Designing a minibinder against Streptomyces YccC

The target was the putative membrane protein YccC from Streptomyces.

Target sequence, possibly a single domain of the protein: MSHHAVDTAAIQRTLDRALAIRSSPLELDELAKLETLLLGHIADLLPVARARIGRLWVGSLEWDRERAVLDRIAAQAQRGLGHGALADISHVTQLARDCRRLLGRQHSAERHRPDTPGARPSQVSEL

Starting binder sequence: SRALYEKLERTLRKGQAILDRYDRMIAESGDGETAASLRAEKARALDALLDIADKINPEIVASD

This is the structural model for those sequences.
């Protein structure tokens, strides 16, 4: 499957709109449009995130934690709308947070590339 | 963490029931100042419920 380039600017614009829902009440139509955009962005980001954690030691604590996060994001993306205003706004807001989380993890990984001489792949996260 | 997700789900269900009561009161009031007042109360209730949900959402509290 060919990869589509991740359009970070488009994702950020979607996040800005979605995370402002509470400040600017939205019609159901706009909420549905945001859900569609966010699901598309998550679909673009999630395979990249899964490939990234595939470089971790399978079965390690870090691998298990990262996999669980990604599995939860994928599962929550299946909820849909139509469950009332509170649930629907919460759903779209959570999709935005998930999308921001995936984008932030991708950005962080690019800034902390493991090219340090002598570095081990393990992190000191278990201090 | 599963306990926090279960608490979040219960909170959203209870909150939605509150909002549904507002919708029934608004529908019974017709169009007018009473309905406008109820819509304002509903908007404030929705905002407060979203704040509560955010405070217990494990995805927000787990910051690193």
């Amino acid at each position: 499957m060919s990869h589509h380039a991740v359009d970070t600017a488009a994702i950020q614009r979607t996040l800005d709109r979605a995370l402002a829902i509470r400040s600017s009440p939205l019609e159901l139509d706009e909420l549905a449009k945001l859900e569609t955009l966010l699901l598309g962005h998550i679909a673009d980001l999630l395979p990249v995130a899964r490939a990234r954690i595939g470089r971790l030691w399978v079965g390690s604590l870090e691998w298990d934690r990262e996999r669980a996060v990604l599995d939860r994001i994928a599962a929550q993306a299946q909820r849909g709308l139509g469950h009332g205003a509170l649930a629907d706004i919460s759903h779209v807001t959570q999709l935005a947070r998930d999308c921001r989380r995936l984008l932030g993890r991708q950005h962080s990984a690019e800034r902390h590339r493991p090219d340090t001489p002598g570095a081990r792949p393990s992190q000191v996260s278990e201090l | 963490s599963r306990a926090l997700y279960e608490k979040l789900e219960r909170t959203l269900r209870k909150g939605q029931a509150i909002l549904d009561r507002y919708d029934r009161m608004i529908a019974e009031s017709g169009d007018g100042e009473t309905a406008a007042s109820l819509r304002a109360e509903k908007a404030r209730a929705l905002d407060a419920l979203l704040d509560i949900a955010d405070k217990i959402n494990p995805e927000i509290v787990a910051s690193d």

All structures and outcomes described here came from computational predictions of the interface, not from laboratory measurements.

Trial 1 introduced T11S, which was predicted to leave binding about the same. Neither threonine nor serine at this position in the binder's first helix made lasting contact with the target, so the lost methyl group probably had little to do there. The starting design remained the incumbent, the best design so far.

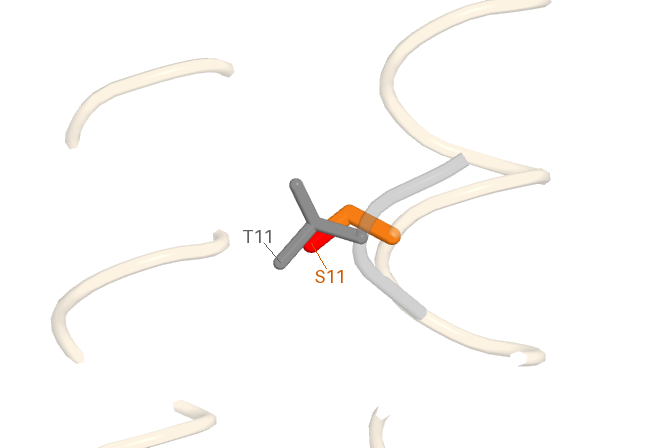
T11S is shown with the old side chain gray and the new one orange; target residues, blue in other close-ups, are too distant to appear. Dashes in these pictures mark polar contacts in a single prediction; a bond that most other predictions lack is treated as absent in the text.

Trial 2 combined T11S with D64V and was predicted to diminish binding. Neither binder residue had consistently touched the target, and the variant could not be placed reliably, so contacts did not explain the loss. Both substitutions were dropped.

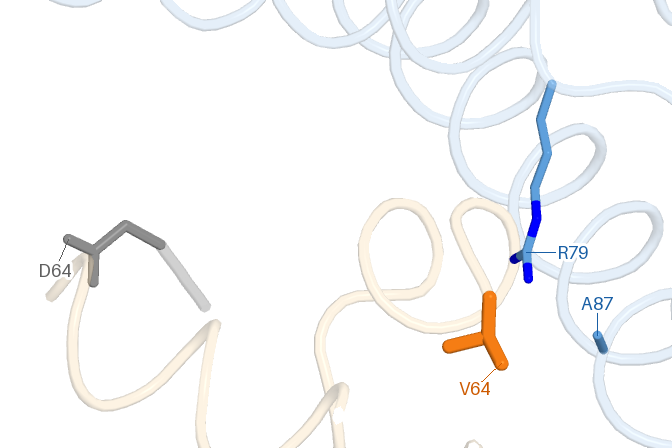
D64V is overlaid on the earlier pose, with target Arg79 and Ala87.

In trial 3, T11S with E59Q was also predicted to diminish binding and was set aside. Glu59, in the binder's second helix, had rested against target Arg72 and Gln94 and formed salt bridges with Arg72 and Arg101. Neutral glutamine cannot form such bridges, which may have outweighed any relief of repulsion from target Asp98, although the variant's placement was uncertain.

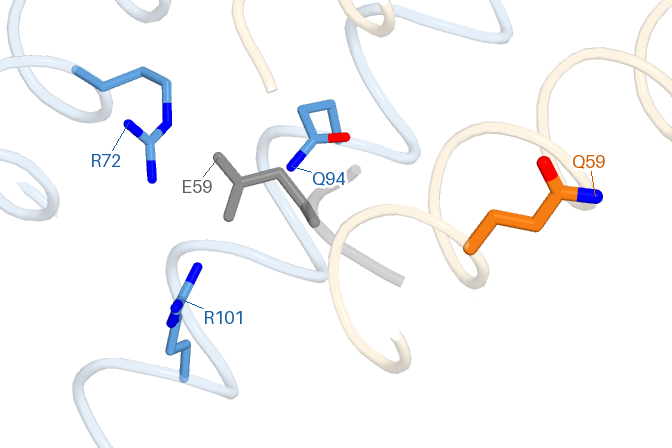
E59Q is overlaid on the earlier pose, with target Arg72, Gln94 and Arg101.

Trial 4 tested N57F, which was predicted to boost binding. In the binder's second helix, Asn57 had hydrogen-bonded to target Gln94, whereas Phe57 lay against both Gln94 and Arg97. The binder also shifted. Its terminal Asp64 now met target Val69 and formed salt bridges with Arg72 and Arg101, while binder Glu59 left target Arg72 and binder Gln16 lost its hydrogen bond to the target's Leu86 backbone. The gain may have come from the ring covering the carbon-rich stems of polar side chains, from the newly anchored tail, or both. This variant became the incumbent.

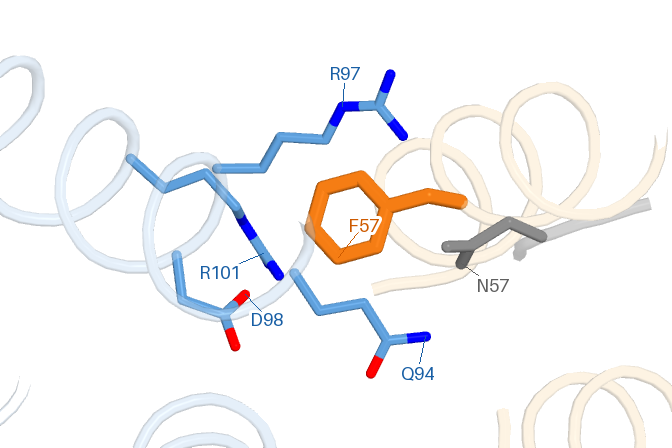
N57F is shown with target Gln94, Arg97, Asp98 and Arg101.

D64V alone, in trial 5, was predicted to diminish binding. Valine at the binder's tail only grazed target Arg101, giving up the aspartate's salt bridges and its contact with target Val69. Binder Gln16 regained its backbone hydrogen bond, but that apparently could not make up for the lost charge pairing. Asp64 stayed.

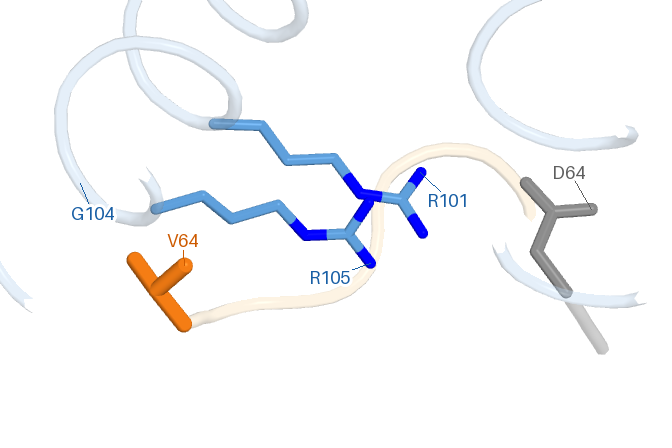
D64V is shown with target Arg101, Gly104 and Arg105, the old binder overlaid on the new pose.

Trial 6 paired T34D with D64V, a combination predicted to diminish binding. Binder position 34, in the second helix, had no regular partner before or after. Val64 settled against target Arg65, and binder Leu12 lost touch with target Ser90. The tail's missing salt bridges were again the likely cost, and the incumbent stood.

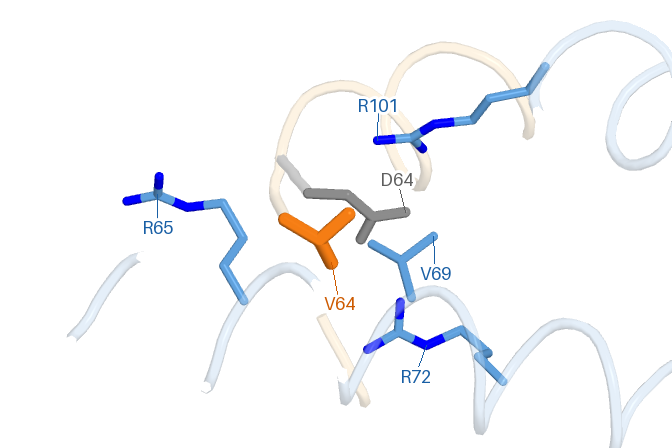
D64V is shown with target Arg65, Val69, Arg72 and Arg101.

For E28D, in trial 7, predicted binding was essentially unchanged. The substitution shortened a side chain in the binder's first helix while preserving its charge, and neither version engaged the target. It was not carried forward.

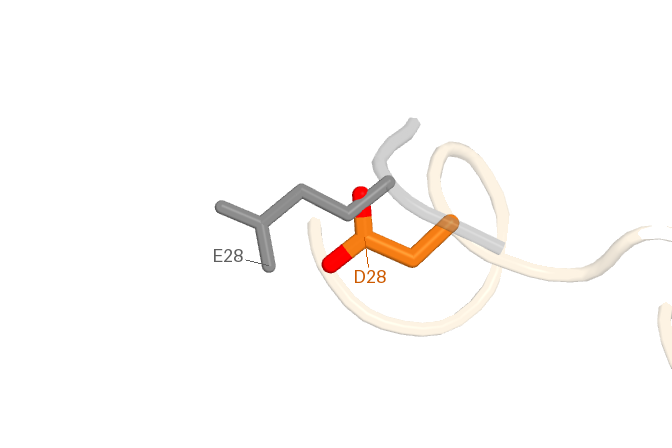
E28D is shown with no target residue near enough to draw.

Trial 8 applied T11S and D64V to the Phe57 incumbent, and the pair was predicted to diminish binding sharply. No dependable arrangement of the complex emerged. Binder Asp64 now had salt bridges to lose, unlike in trial 2, but contacts did not explain why adding the seemingly neutral T11S made matters worse than D64V alone. Neither was kept.

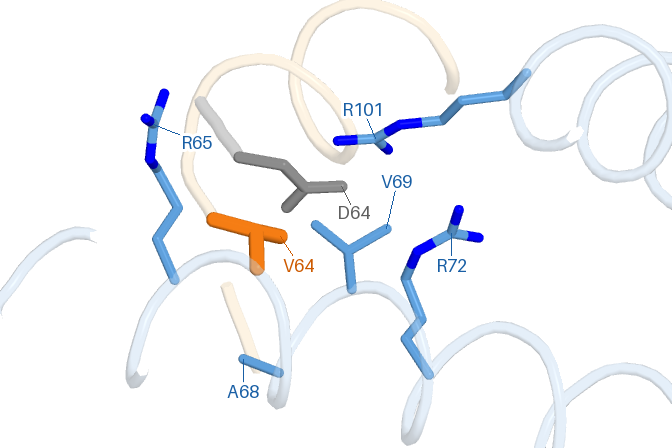
D64V is shown with target Arg65, Ala68, Val69, Arg72 and Arg101.

Together, D51R and D64E in trial 9 were predicted to diminish binding and were discarded. Asp51, in the binder's second helix, had formed a salt bridge with target Arg22, which an arginine would tend to repel. Glutamate preserved the tail's charge but lengthened its reach. The variant's position was unresolved, and the two effects could not be separated.

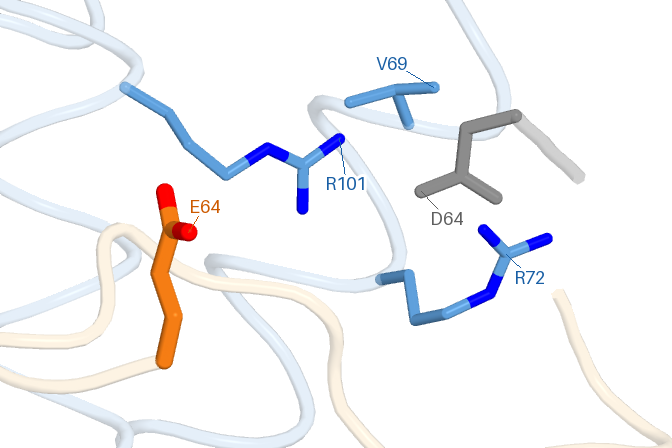
D64E is overlaid on the earlier pose, with target Val69, Arg72 and Arg101.

Trial 10 brought E9N and F57I, which were predicted to diminish binding greatly. Glu9, in the binder's first helix, had only brushed target Arg79, while Phe57 had covered target Gln94 and Arg97. Branched isoleucine might have fitted that surface poorly, but without a trustworthy complex or a separate test, neither substitution could take the blame. The incumbent held.

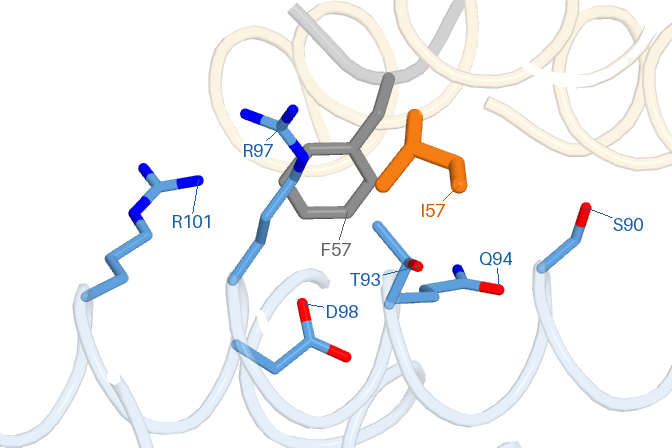
F57I is shown with target residues including Gln94, Arg97 and Arg101.

E9L by itself, in trial 11, was predicted to diminish binding severely and was rejected. The binder no longer found a convincing position, a result that Glu9's faint contact with target Arg79 hardly explained. One possibility is that its negative charge helped attract this arginine-rich surface, since charges interact beyond touching distance.

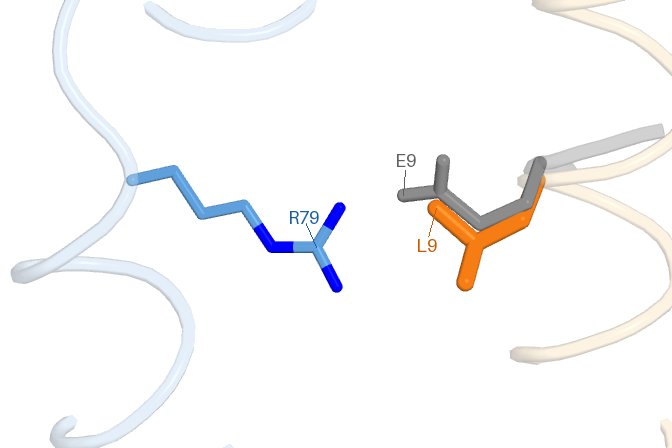
E9L is shown with target Arg79.

Trial 12 combined F57Q with P58A and was predicted to boost binding greatly. Binder Gln57 kept the contact with target Gln94, gave up Arg97 and added a hydrogen bond to Gln76, something a phenylalanine side chain cannot supply. Binder Leu12 traded target Ser90 for Ala87, and binder Tyr5 left target Arg72. Binder position 58 had no persistent partner in either form, but replacing proline, which lacks a backbone amide hydrogen, may have steadied the second helix. Either substitution could have contributed, and both passed into the new incumbent.

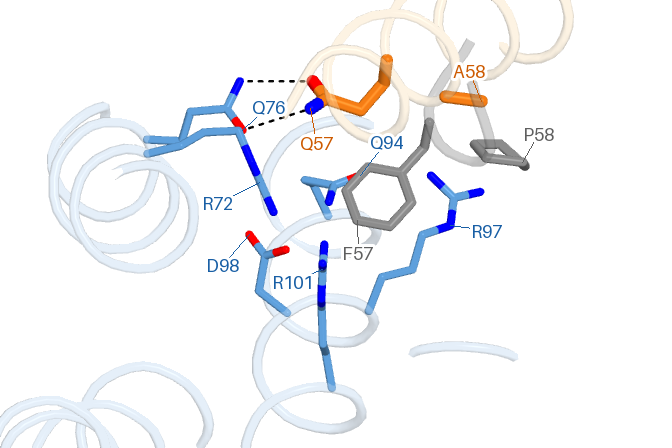
F57Q and P58A are shown with target residues including Gln76, Gln94 and Arg97.

In trial 13, L50M and I60K were predicted to diminish binding markedly. In the binder's second helix, Met50 touched the same target residues as Leu50: Arg22, Leu86, Ile89 and Ser90. Ile60 had skimmed target Arg72, whereas Lys60 skimmed Gln76. Binder Asp54 gained packing against target Arg97, but binder Tyr5 and Leu46 lost target Gln76 and Leu86, respectively. Methionine's flexibility or lysine's positive charge near the target's arginines could have been responsible. Neither was retained.

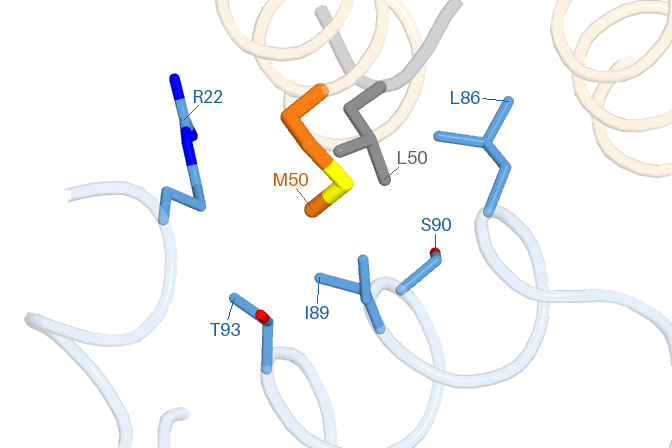
L50M is shown with target Arg22, Leu86, Ile89, Ser90 and Thr93.

Trial 14 tested L50I alone, and it was predicted to diminish binding steeply. Isoleucine still reached target Arg22 and Ile89 but no longer Leu86 or Ser90. Binder Asp47 lost its salt bridge to target Arg22, and binder Gln57 switched its hydrogen bond from target Gln76 to the Ser90 backbone. Regained contacts at binder Tyr5 and Leu12 did not compensate. Isoleucine matches leucine in size but branches closer to the backbone, suggesting that shape mattered here as well as hydrophobicity. Leu50 stayed.

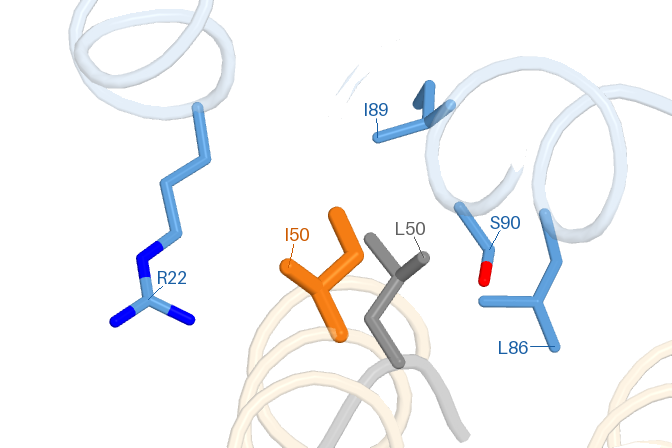
L50I is shown with target Arg22, Leu86, Ile89 and Ser90.

L12W with L50S, in trial 15, was predicted to diminish binding heavily, and the variant had no credible placement. The two binder leucines had approached target Leu86 from separate helices. Tryptophan may have crowded that patch, while small, polar serine would have left it poorly covered. The incumbent was unchanged.

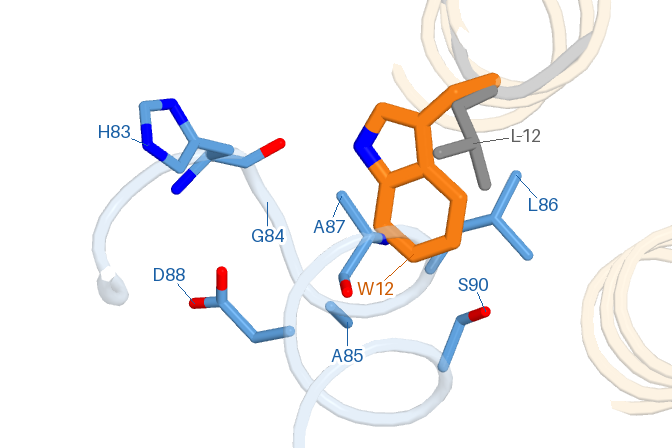
L12W is overlaid on the earlier pose, with target residues including Gly84, Leu86, Ala87 and Ser90.

Trial 16 joined D47Q to I60E, a pair predicted to diminish binding substantially. In the binder's second helix, Gln47 touched target Arg22 and hydrogen-bonded to its backbone but lacked Asp47's salt bridge. Binder Glu60 turned a glancing contact with target Arg72 into packing and a salt bridge, while binder Gln57 lost its bond to target Gln76. A new charge pair apparently did not repay the losses elsewhere, and both substitutions were dropped.

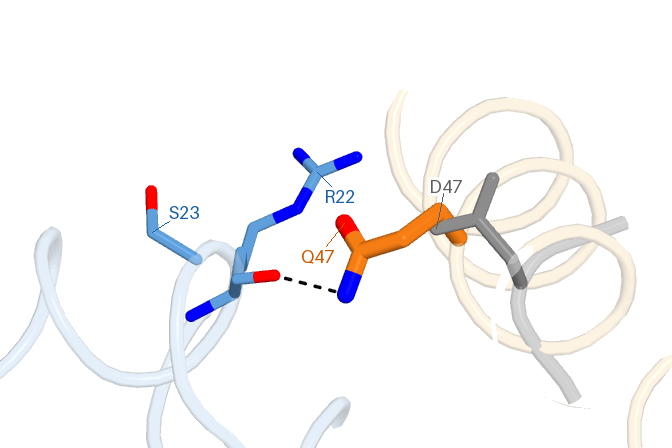
D47Q is shown with target Arg22 and Ser23.

With Y5W, trial 17 was predicted to have little effect on binding. Tyr5, in the binder's first helix, had leaned on target Gln76, and tryptophan reached Ala75 as well. The site seemed to accept a larger ring without rewarding it, so tyrosine remained.

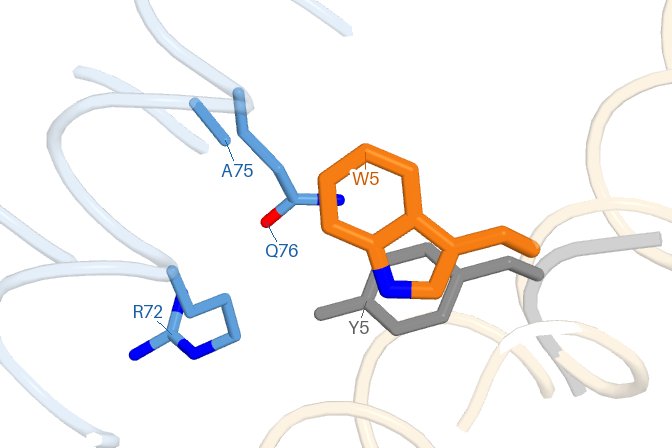
Y5W is shown with target Arg72, Ala75 and Gln76.

Trial 18 introduced L50H and I60W, which were predicted to diminish binding sharply. The new complex was too uncertain to read. Polar histidine plausibly suited target Leu86 and Ile89 less well than leucine had, though bulky tryptophan near target Arg72 might also have interfered. Neither was adopted.

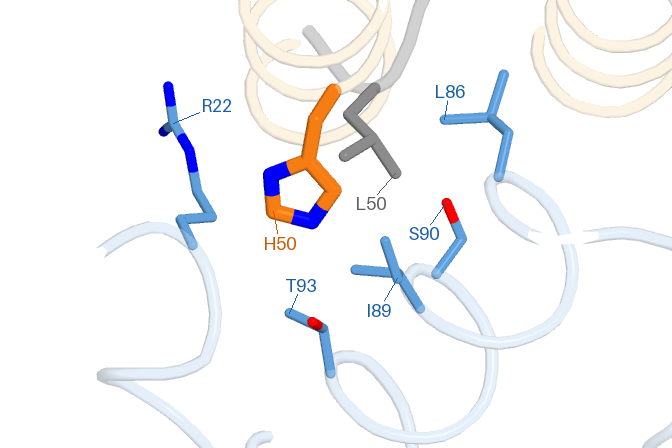
L50H is shown with target Arg22, Leu86, Ile89, Ser90 and Thr93.

In trial 19, E9L and L46Y were predicted to diminish binding greatly. Binder Glu9 formed a salt bridge with target Arg79 in this incumbent, whereas Leu9 found no lasting partner. In the binder's second helix, Leu46 had rested on target Leu86, but the larger tyrosine met Ile89 instead. The lost charge echoed trial 11, although altered packing may have added to the cost. The incumbent stood.

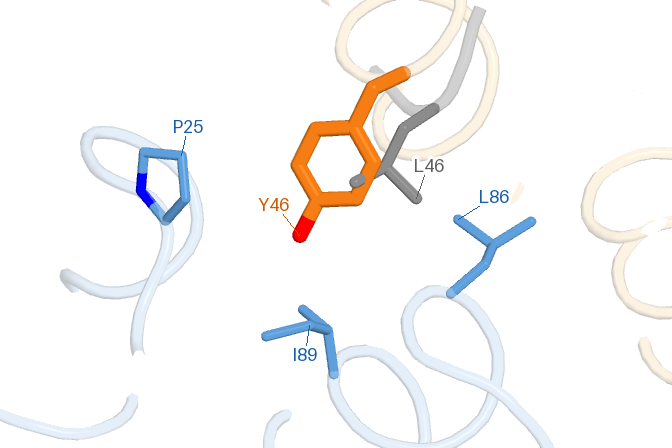
L46Y is shown with target Pro25, Leu86 and Ile89.

The best design overall came from trial 12 and differed from the start by N57Q and P58A. It was predicted to bind far better than the starting design, and its interface was modelled with confidence.

Final binder sequence: SRALYEKLERTLRKGQAILDRYDRMIAESGDGETAASLRAEKARALDALLDIADKIQAEIVASD

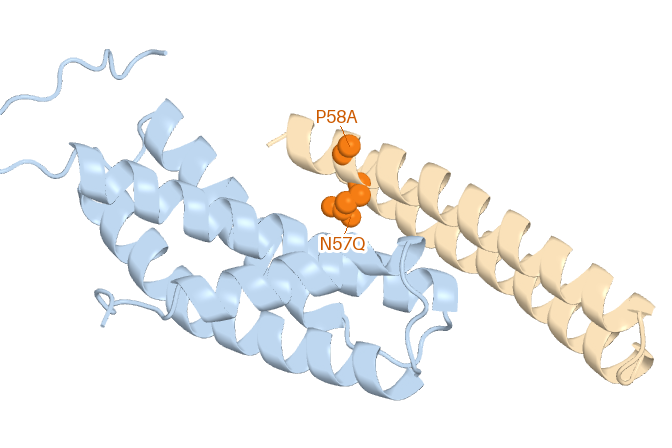
The final complex is shown with the target pale blue, the binder pale orange and the N57Q and P58A side chains as orange spheres.

The predictions favored a binder that surrounded target Leu86 with leucines at positions 12, 46, 49 and 50, while binder Gln16 hydrogen-bonded to the target backbone at Ala85 and Leu86. Binder Leu50, which also reached target Ile89, appeared especially sensitive to shape. Around this patch they favored acidic side chains facing arginines: binder Asp47, Asp51 and Asp54 with target Arg22, binder Asp54 also with target Arg97, binder Glu9 with target Arg79, and binder Asp64 with target Arg72. Glutamine at binder position 57, touching target Gln76 and Gln94 and accompanied by alanine at 58, gave the best result, and either tyrosine or tryptophan served at binder position 5. The predictions argued against reshaping binder Leu50 or making binder Glu9 or Asp64 hydrophobic and, less certainly because those substitutions came in pairs, against enlarging the other leucines at the patch or removing the acids that faced target Arg22.